Student: The target is a muramidase from Lactococcus, possibly just one domain of it: MTKAILISGTENTGKTTAINNLYDYYTSKKGRKAKVLYKFPKHPNPKHPDISAILEYEVNSEKKLVVLISIGDSKDDIINQNNNIVDELKKRSKVTKDVDYWIFTSRTTRANYSTAISIATALDHDYTEYPTLDAYYKKLSSPFIKYSLSKINLINSLFIDNIISSEML

The starting design is a 64-residue minibinder: MSKLPPATPEDKRHVREGTEHDLRKLDRIEERRRAAGKPSKADLRREIAAEFAELERDFDEASA

Computed backbone of the complex, before any changes:
């Protein structure tokens, strides 16, 4: 049964960082030692760190399948990225029901959020939503932005640990 | 971090309001855990709150 997890937040609030931290968790030796079945982009791009991935790992001789999607700025991006993953699953003789965890992001703007909720609900009627923790930005004075980012990065790391433990990922 | 310039009242308000908003997010997550019969993560909430409190103190001290 697919469990859908939606990570929601405004621009620059750590959604992509959360997905990348989950990817690192799953693929690490201390995490799940997951095999990467698919990752886009194949090469890291610091300017555009968004990824989508299909990961496979074993626990108690049972294979588990995980989908990670950090997503762009529009409802069309959300639809396209989720559909691209469905297509990549089909290339590997898998369907969405074979996925144990489907973890993806959206902005909280109306069209994006509504679309993400529809996708999450179709995957799992009991989907779980985690809003990002961002010490929320309204525009801080410029001298404080850099300083605040180091604290926000630490807080987002604690947030990811919270998701992992709460969902037993 | 280098010396911080004086923080404006608006900067301090934004940090405080953002902290309160994020802590409410954690409280809603904890409520969902409790409703689902899952173990509490109150220790994690305290750790995150401590980091937010340090951020607020840094802004208060910047305006000394």
């Amino acid at each position: 049964m697919t469990k859908a997890i939606l990570i929601s937040g405004t621009e620059n609030t750590g959604k992509t960082t959360a997905i990348n931290n989950l990817y690192d968790y799953y693929t690490s030796k201390k995490g799940r030692k997951a095999k990467v079945l698919y990752k886009f982009p194949k090469h890291p791009n610091p300017k555009h760190p968004d990824i989508s991935a299909i990961l496979e790992y074993e626990v108690n001789s049972e294979k588990k399948l995980v989908v990670l999607i950090s997503i762009g700025d529009s409802k069309d991006d959300i639809i396209n990225q989720n559909n691209n993953i469905v297509d990549e699953l089909k290339k590997r003789s898998k369907v969405t029901k074979d996925v144990d965890y489907w973890i993806f992001t959206s902005r909280t703007t109306r069209a994006n959020y509504s679309t993400a909720i529809s996708i999450a609900t179709a995957l799992d009627h009991d989907y779980t939503e985690y809003p990002t923790l961002d010490a929320y930005y309204k525009k801080l004075s410029s001298p404080f932005i850099k300083y605040s980012l180091s604290k926000i990065n630490l807080i987002n790391s604690l947030f990811i640990d919270n998701i992992i433990s709460s969902e037993m990922l | 971090m280098s010396k911080l310039p004086p923080a404006t009242p608006e900067d301090k308000r934004h940090v405080r309001e953002g902290t309160e908003h994020d802590l409410r997010k954690l409280d809603r997550i904890e409520e969902r855990r409790r409703a689902a019969g899952k173990p509490s993560k109150a220790d994690l909430r305290r750790e995150i709150a401590a980091e937010f409190a340090e951020l607020e103190r840094d802004f208060d001290e910047a305006s000394a």

Where does it sit?

Tutor: Its two helices and its loops lie along a stretch of the target that includes strand residue P131, a loop from L133 to S141, and helical residues from F144 to E167. Residues numbered above 100 are always the target's, and all edits are to the binder. Every structure and binding outcome here is computed, not measured. Each variant is compared with the parent, the best design so far.

Student: What do H14I, H21R and K41I do?

Tutor: They give a better predicted binder, which becomes the parent. Loop residue K41 only grazes N162 and S166, whereas I41 packs against I163, a plausible hydrophobic gain. In helix 1, H14 rests on L140, while I14 just brushes K139. Neither residue at 21 makes a steady contact in this comparison. No edit can take sole credit.

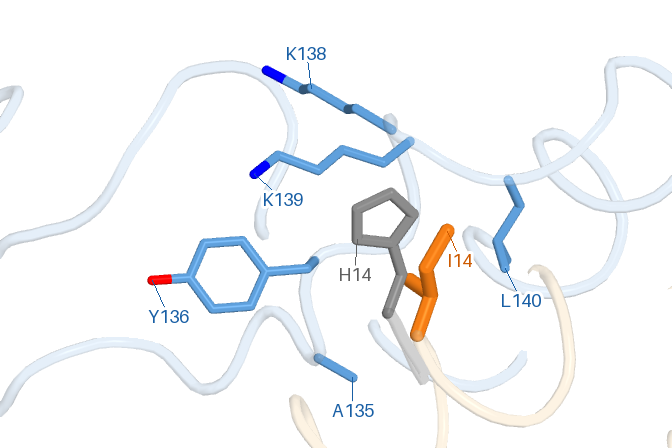
H14I near target Y136, K139 and L140, with the old side chain gray, the new one orange and the target's residues blue. Throughout, dashed lines are the polar contacts of just the one model drawn; the discussion ignores those that don't recur across predictions.

Student: And T8S with K25Q?

Tutor: This variant is far more likely to bind, by the model, and is the new parent. Loop position 8 has no steady contact either way. In helix 1, Q25 keeps the packing on P131 but drops lysine's hydrogen bond to the T132 backbone. Elsewhere, binder E17 gains packing on Y136, and binder E51 a salt bridge with K151. Those may help, but the edited residues' own contacts don't explain the gain.

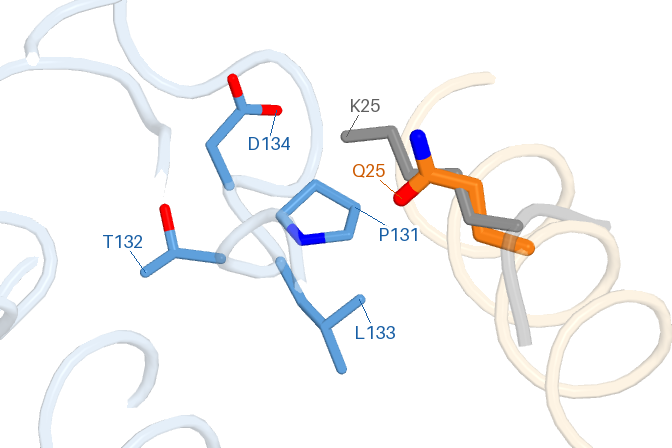
K25Q beside target P131, T132, L133 and D134.

Student: How about I29Y, K38F and E51V?

Tutor: They are predicted to be very damaging. Y29 touches Y130 and F159, as isoleucine does. However, F38 gives up the loop's salt bridge to E167, and V51 gives up helix 2's bridge to K151, while adding contact with L154. Extra hydrophobic surface may be a poor trade for those charge pairs.

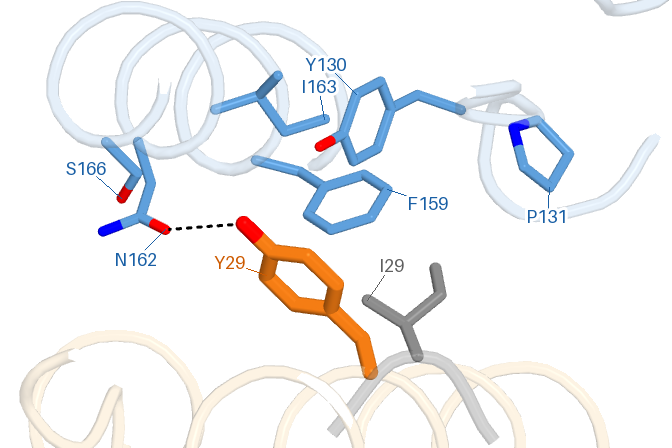
I29Y near target Y130, P131 and F159.

Student: What about L44M, L55A and F59G, in helix 2?

Tutor: The result is a much poorer predicted binder, with no reliable placement on the target. In the parent, L44 packs against L158, F159 and N162, L55 against S148 and K151, and F59 against L140 and F144. Alanine and glycine remove much of that bulk, and glycine may also loosen the helix.

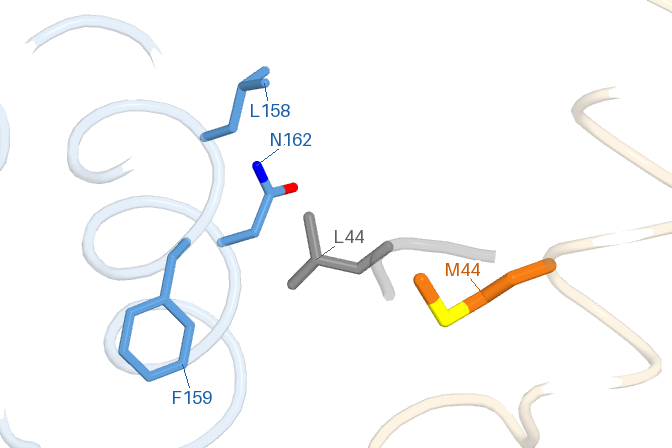
L44M near target L158, F159 and N162, with the variant laid onto the earlier design's pose.

Student: Suppose we take D11Y, G18W and L44Y.

Tutor: Binding is far less likely, by the model, and the position on the target is uncertain. D11, in helix 1, hydrogen-bonds to S141, including its backbone, an arrangement tyrosine is unlikely to copy. G18 lies just off A135 and Y136, so tryptophan may not fit, and Y44 could crowd the patch that leucine covers.

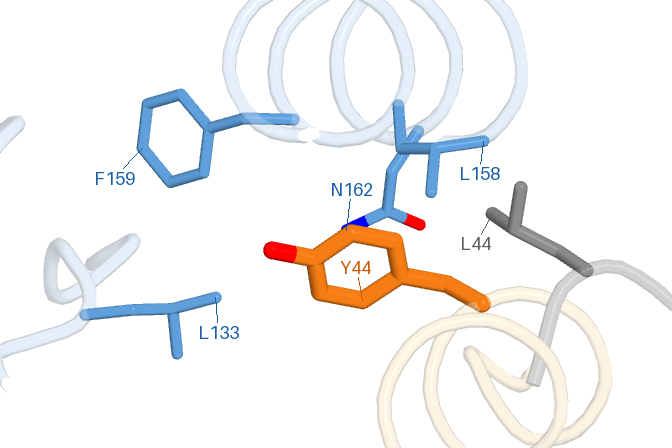
L44Y near target L133, L158, F159 and N162.

Student: And L4F with E17A?

Tutor: That pair makes a far poorer predicted binder. In the N-terminal loop, F4 keeps leucine's contacts with F144 and Y147 but misses P143. A17 loses glutamate's packing on Y136, presumably because it is too short. Either loss could matter.

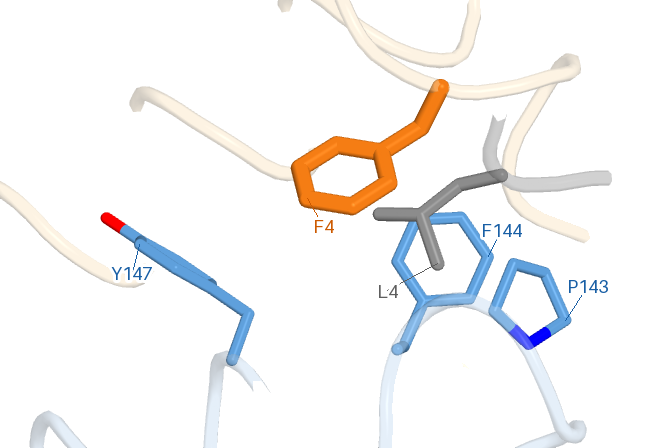
L4F beside target P143, F144 and Y147.

Student: What comes of T19S, R21A and F52M?

Tutor: They are predicted to do substantial damage. S19 gains a hydrogen bond to Y137, and M52 packs on I155 as phenylalanine does. In this parent, though, R21 forms a salt bridge with D134, and alanine keeps only its contact with Y136. The lost charge pair is a plausible cause.

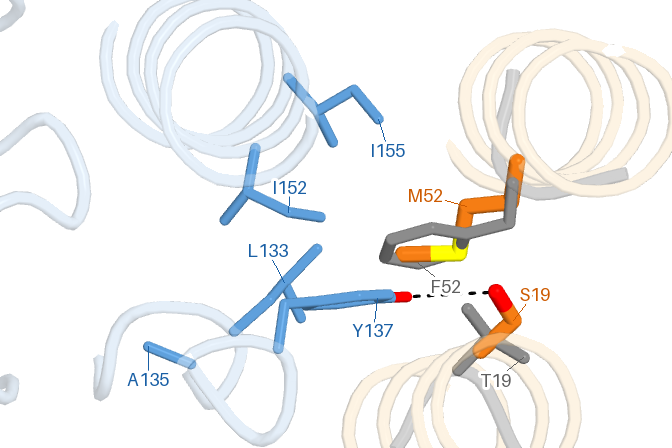
F52M and T19S near target A135, Y137, I152 and I155.

Student: How do R21M, D22V and E51W fare?

Tutor: This variant is much less likely to bind, by the model. M21 loses the bridge to D134, and W51 loses both the bridge to K151 and the packing on I155. Replacing D22 removes a negative charge close to D134, but valine's side chain cannot supply its hydrogen bonds to the D134 and A135 backbone. Those bonds may outweigh the repulsion.

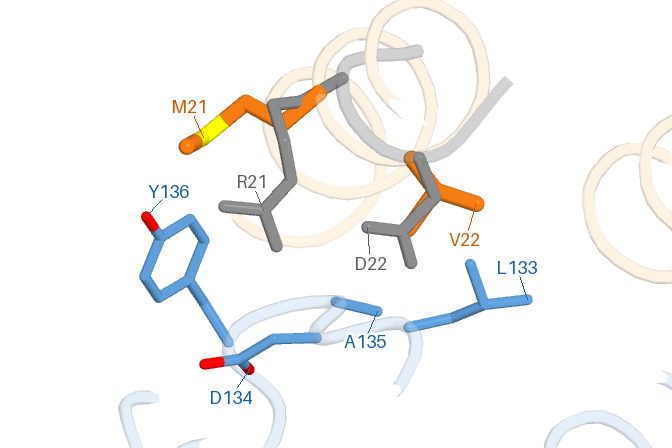
D22V and R21M beside target L133, D134, A135 and Y136.

Student: What of L4E, A7I and L26R?

Tutor: They yield a much poorer predicted binder that has no dependable pose. The parent's L4 lies on P143, F144 and Y147, and its L26 on L133 and F159, so two charges replace hydrophobic contacts, which is probably costly. A7 touches F144, where isoleucine may be too bulky.

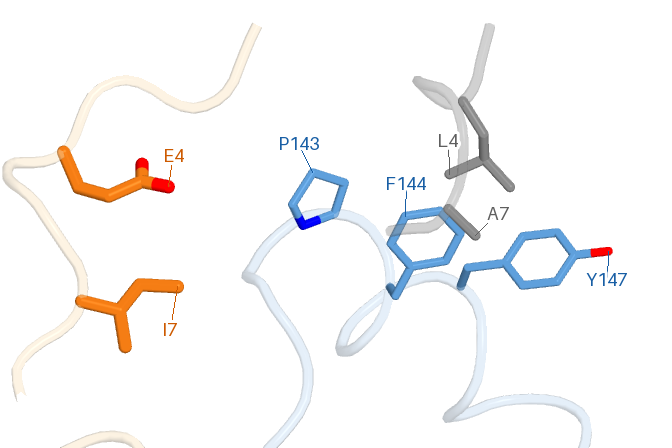
L4E and A7I near target P143, F144 and Y147, with the variant laid onto the earlier design's pose.

Student: Take R33H, F52Y and F59Y.

Tutor: The set is predicted to be highly damaging, and the binder shifts. R33, in helix 1, packs on I163, hydrogen-bonds to S166 and pairs with E167; histidine trades all that for a hydrogen bond to Y130. Y52 adds I152, and Y59 leaves L140 for P143 and Y147 while keeping F144. Binder D11 also loses its bond to the S141 backbone. The new contacts apparently don't compensate.

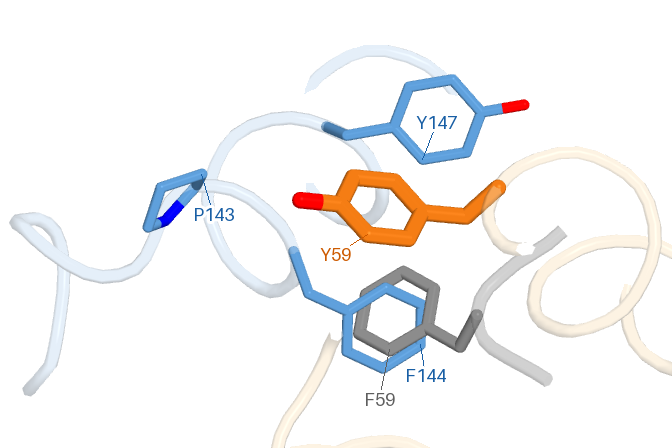
F59Y near target P143, F144 and Y147, with the old binder laid onto the new pose.

Student: And P6R, D11E and R21S?

Tutor: By the model, they make binding far less likely. Loop position 6 only skims F144 either way. E11 keeps the charge and a hydrogen bond to S141, but loses the backbone bond, suggesting that aspartate's length matters. S21 loses the bridge to D134 and most of the contact with Y136.

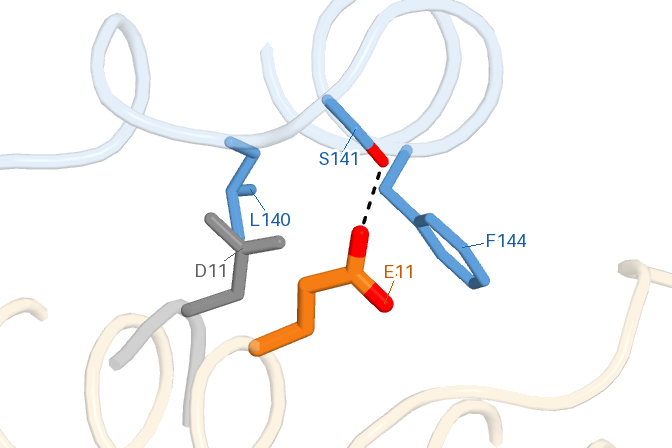
D11E beside target L140, S141 and F144.

Student: What happens with K38Q, F52M and D58S?

Tutor: We get a far poorer predicted binder, whose placement is unresolved. Neutral glutamine cannot keep K38's salt bridge to E167, and serine may be too short to replace D58's hydrogen bond and packing with Y147. The effect of M52 cannot be separated from these.

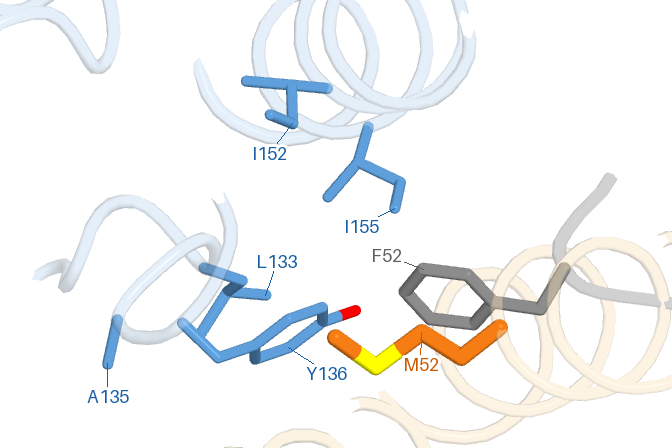
F52M near target L133, A135, I152 and I155.

Student: How about R21H, Q25K and I41M?

Tutor: Together they are predicted to be severely damaging. K25 regains its bond to the T132 backbone and M41 adds F159 to its contact with I163, so more contacts need not mean a better prediction. H21 loses the bridge to D134. The result also fits a preference for glutamine at 25, without isolating it.

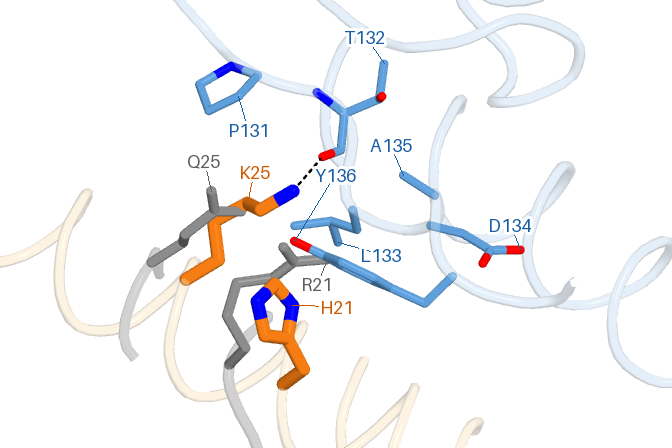
Q25K and R21H near target P131, T132, D134 and Y136.

Student: And E20R, A36E and F59I?

Tutor: These are predicted to be advantageous, and this variant becomes the parent. Positions 20 and 36, in helix 1, have no steady target contact before or after. I59 keeps F144 but lets go of L140, while binder F52 gains A135. So 59 need not be aromatic, though the contacts leave the improvement largely unexplained.

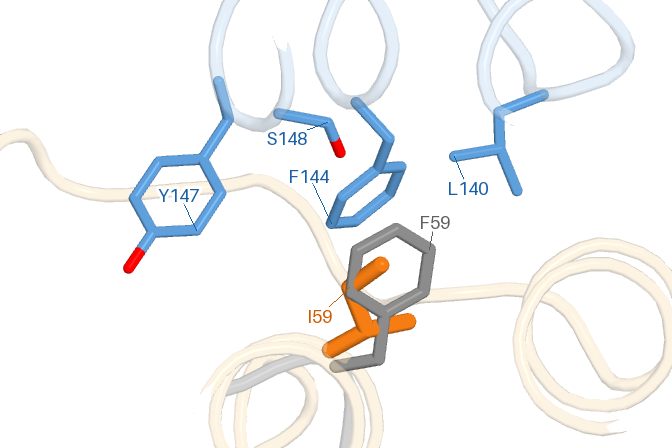
F59I near target L140, F144 and Y147.

Student: What do R33T and E47W do?

Tutor: They make a much poorer predicted binder. In helix 2, W47 adds I155 to glutamate's contact with L158. T33, however, loses all of arginine's contacts, with Y130, I163, S166 and E167. As with histidine, the shorter side chain probably cannot span that network.

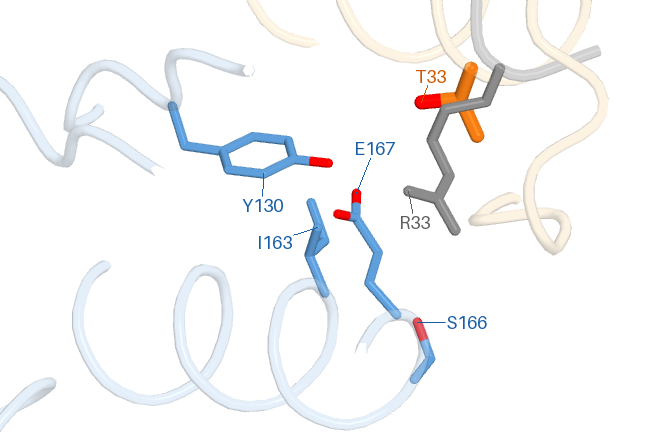
R33T near target Y130, I163, S166 and E167.

Student: What about P6E with R21K?

Tutor: Binding becomes much less likely, by the model. E6 merely brushes F144, as proline does. K21 packs on A135 and Y136 but makes no bridge to D134, despite its positive charge. Arginine's reach and shape may be needed, though losing proline could also unsettle the loop.

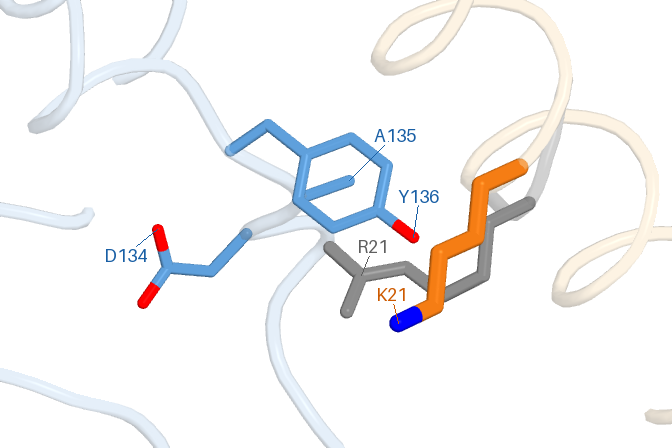
R21K beside target D134, A135 and Y136.

Student: And P6I with E17F?

Tutor: Heavy damage is predicted. I6 also just grazes F144, and F17 loses glutamate's packing on Y136 without finding another partner. Every variant replacing P6 or E17 fares badly, but always alongside other edits.

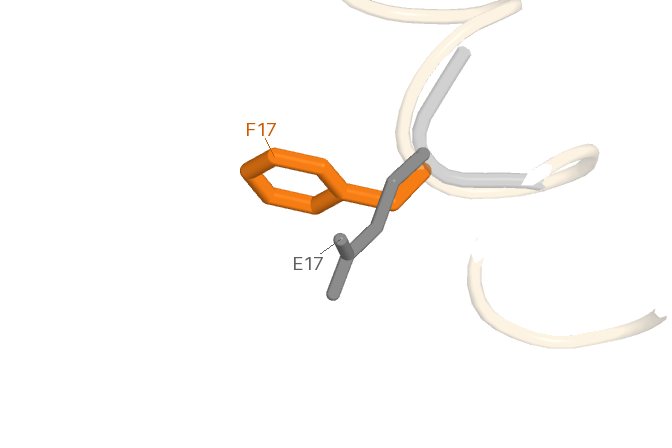
E17F, with the old binder laid onto the new pose and no target residue close enough to be drawn.

Student: Which design comes out best overall?

Tutor: The one carrying T8S, H14I, E20R, H21R, K25Q, A36E, K41I and F59I. It is a far better predicted binder than the start, with a confidently modelled interface: MSKLPPASPEDKRIVREGTRRDLRQLDRIEERRRAEGKPSIADLRREIAAEFAELERDIDEASA

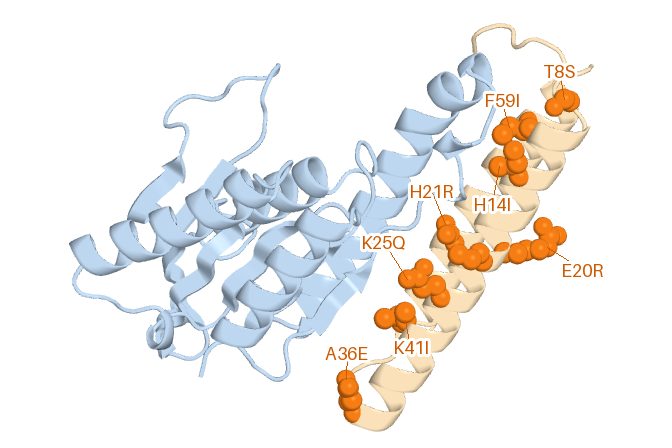
The whole final complex, with the target pale blue, the binder pale orange and the side chains that differ from the start as orange spheres.

Student: So what does this target want from a binder?

Tutor: The predictions favor hydrophobic side chains along its nonpolar patches: binder L4, A7 and I59 around F144, I14 by Y136 and L140, and L26, I29, I41, L44, I48 and F52 across L133, I155, F159 and I163. Binder L55 covers Y147 and K151.

Around these, they favor closely fitted polar groups: binder D11 at S141, D22 at the D134 and A135 backbone, R21 at D134, R33 and K38 at E167, E51 and E54 at K151, and D58 at Y147. Binder E17 rests on Y136, and Q25 on P131.

They disfavor charging or sharply shrinking the hydrophobic contacts, trading salt bridges for bulk, and even swaps that keep the charge at 11 and 21. Since every variant combines edits, each preference for a single position remains an inference.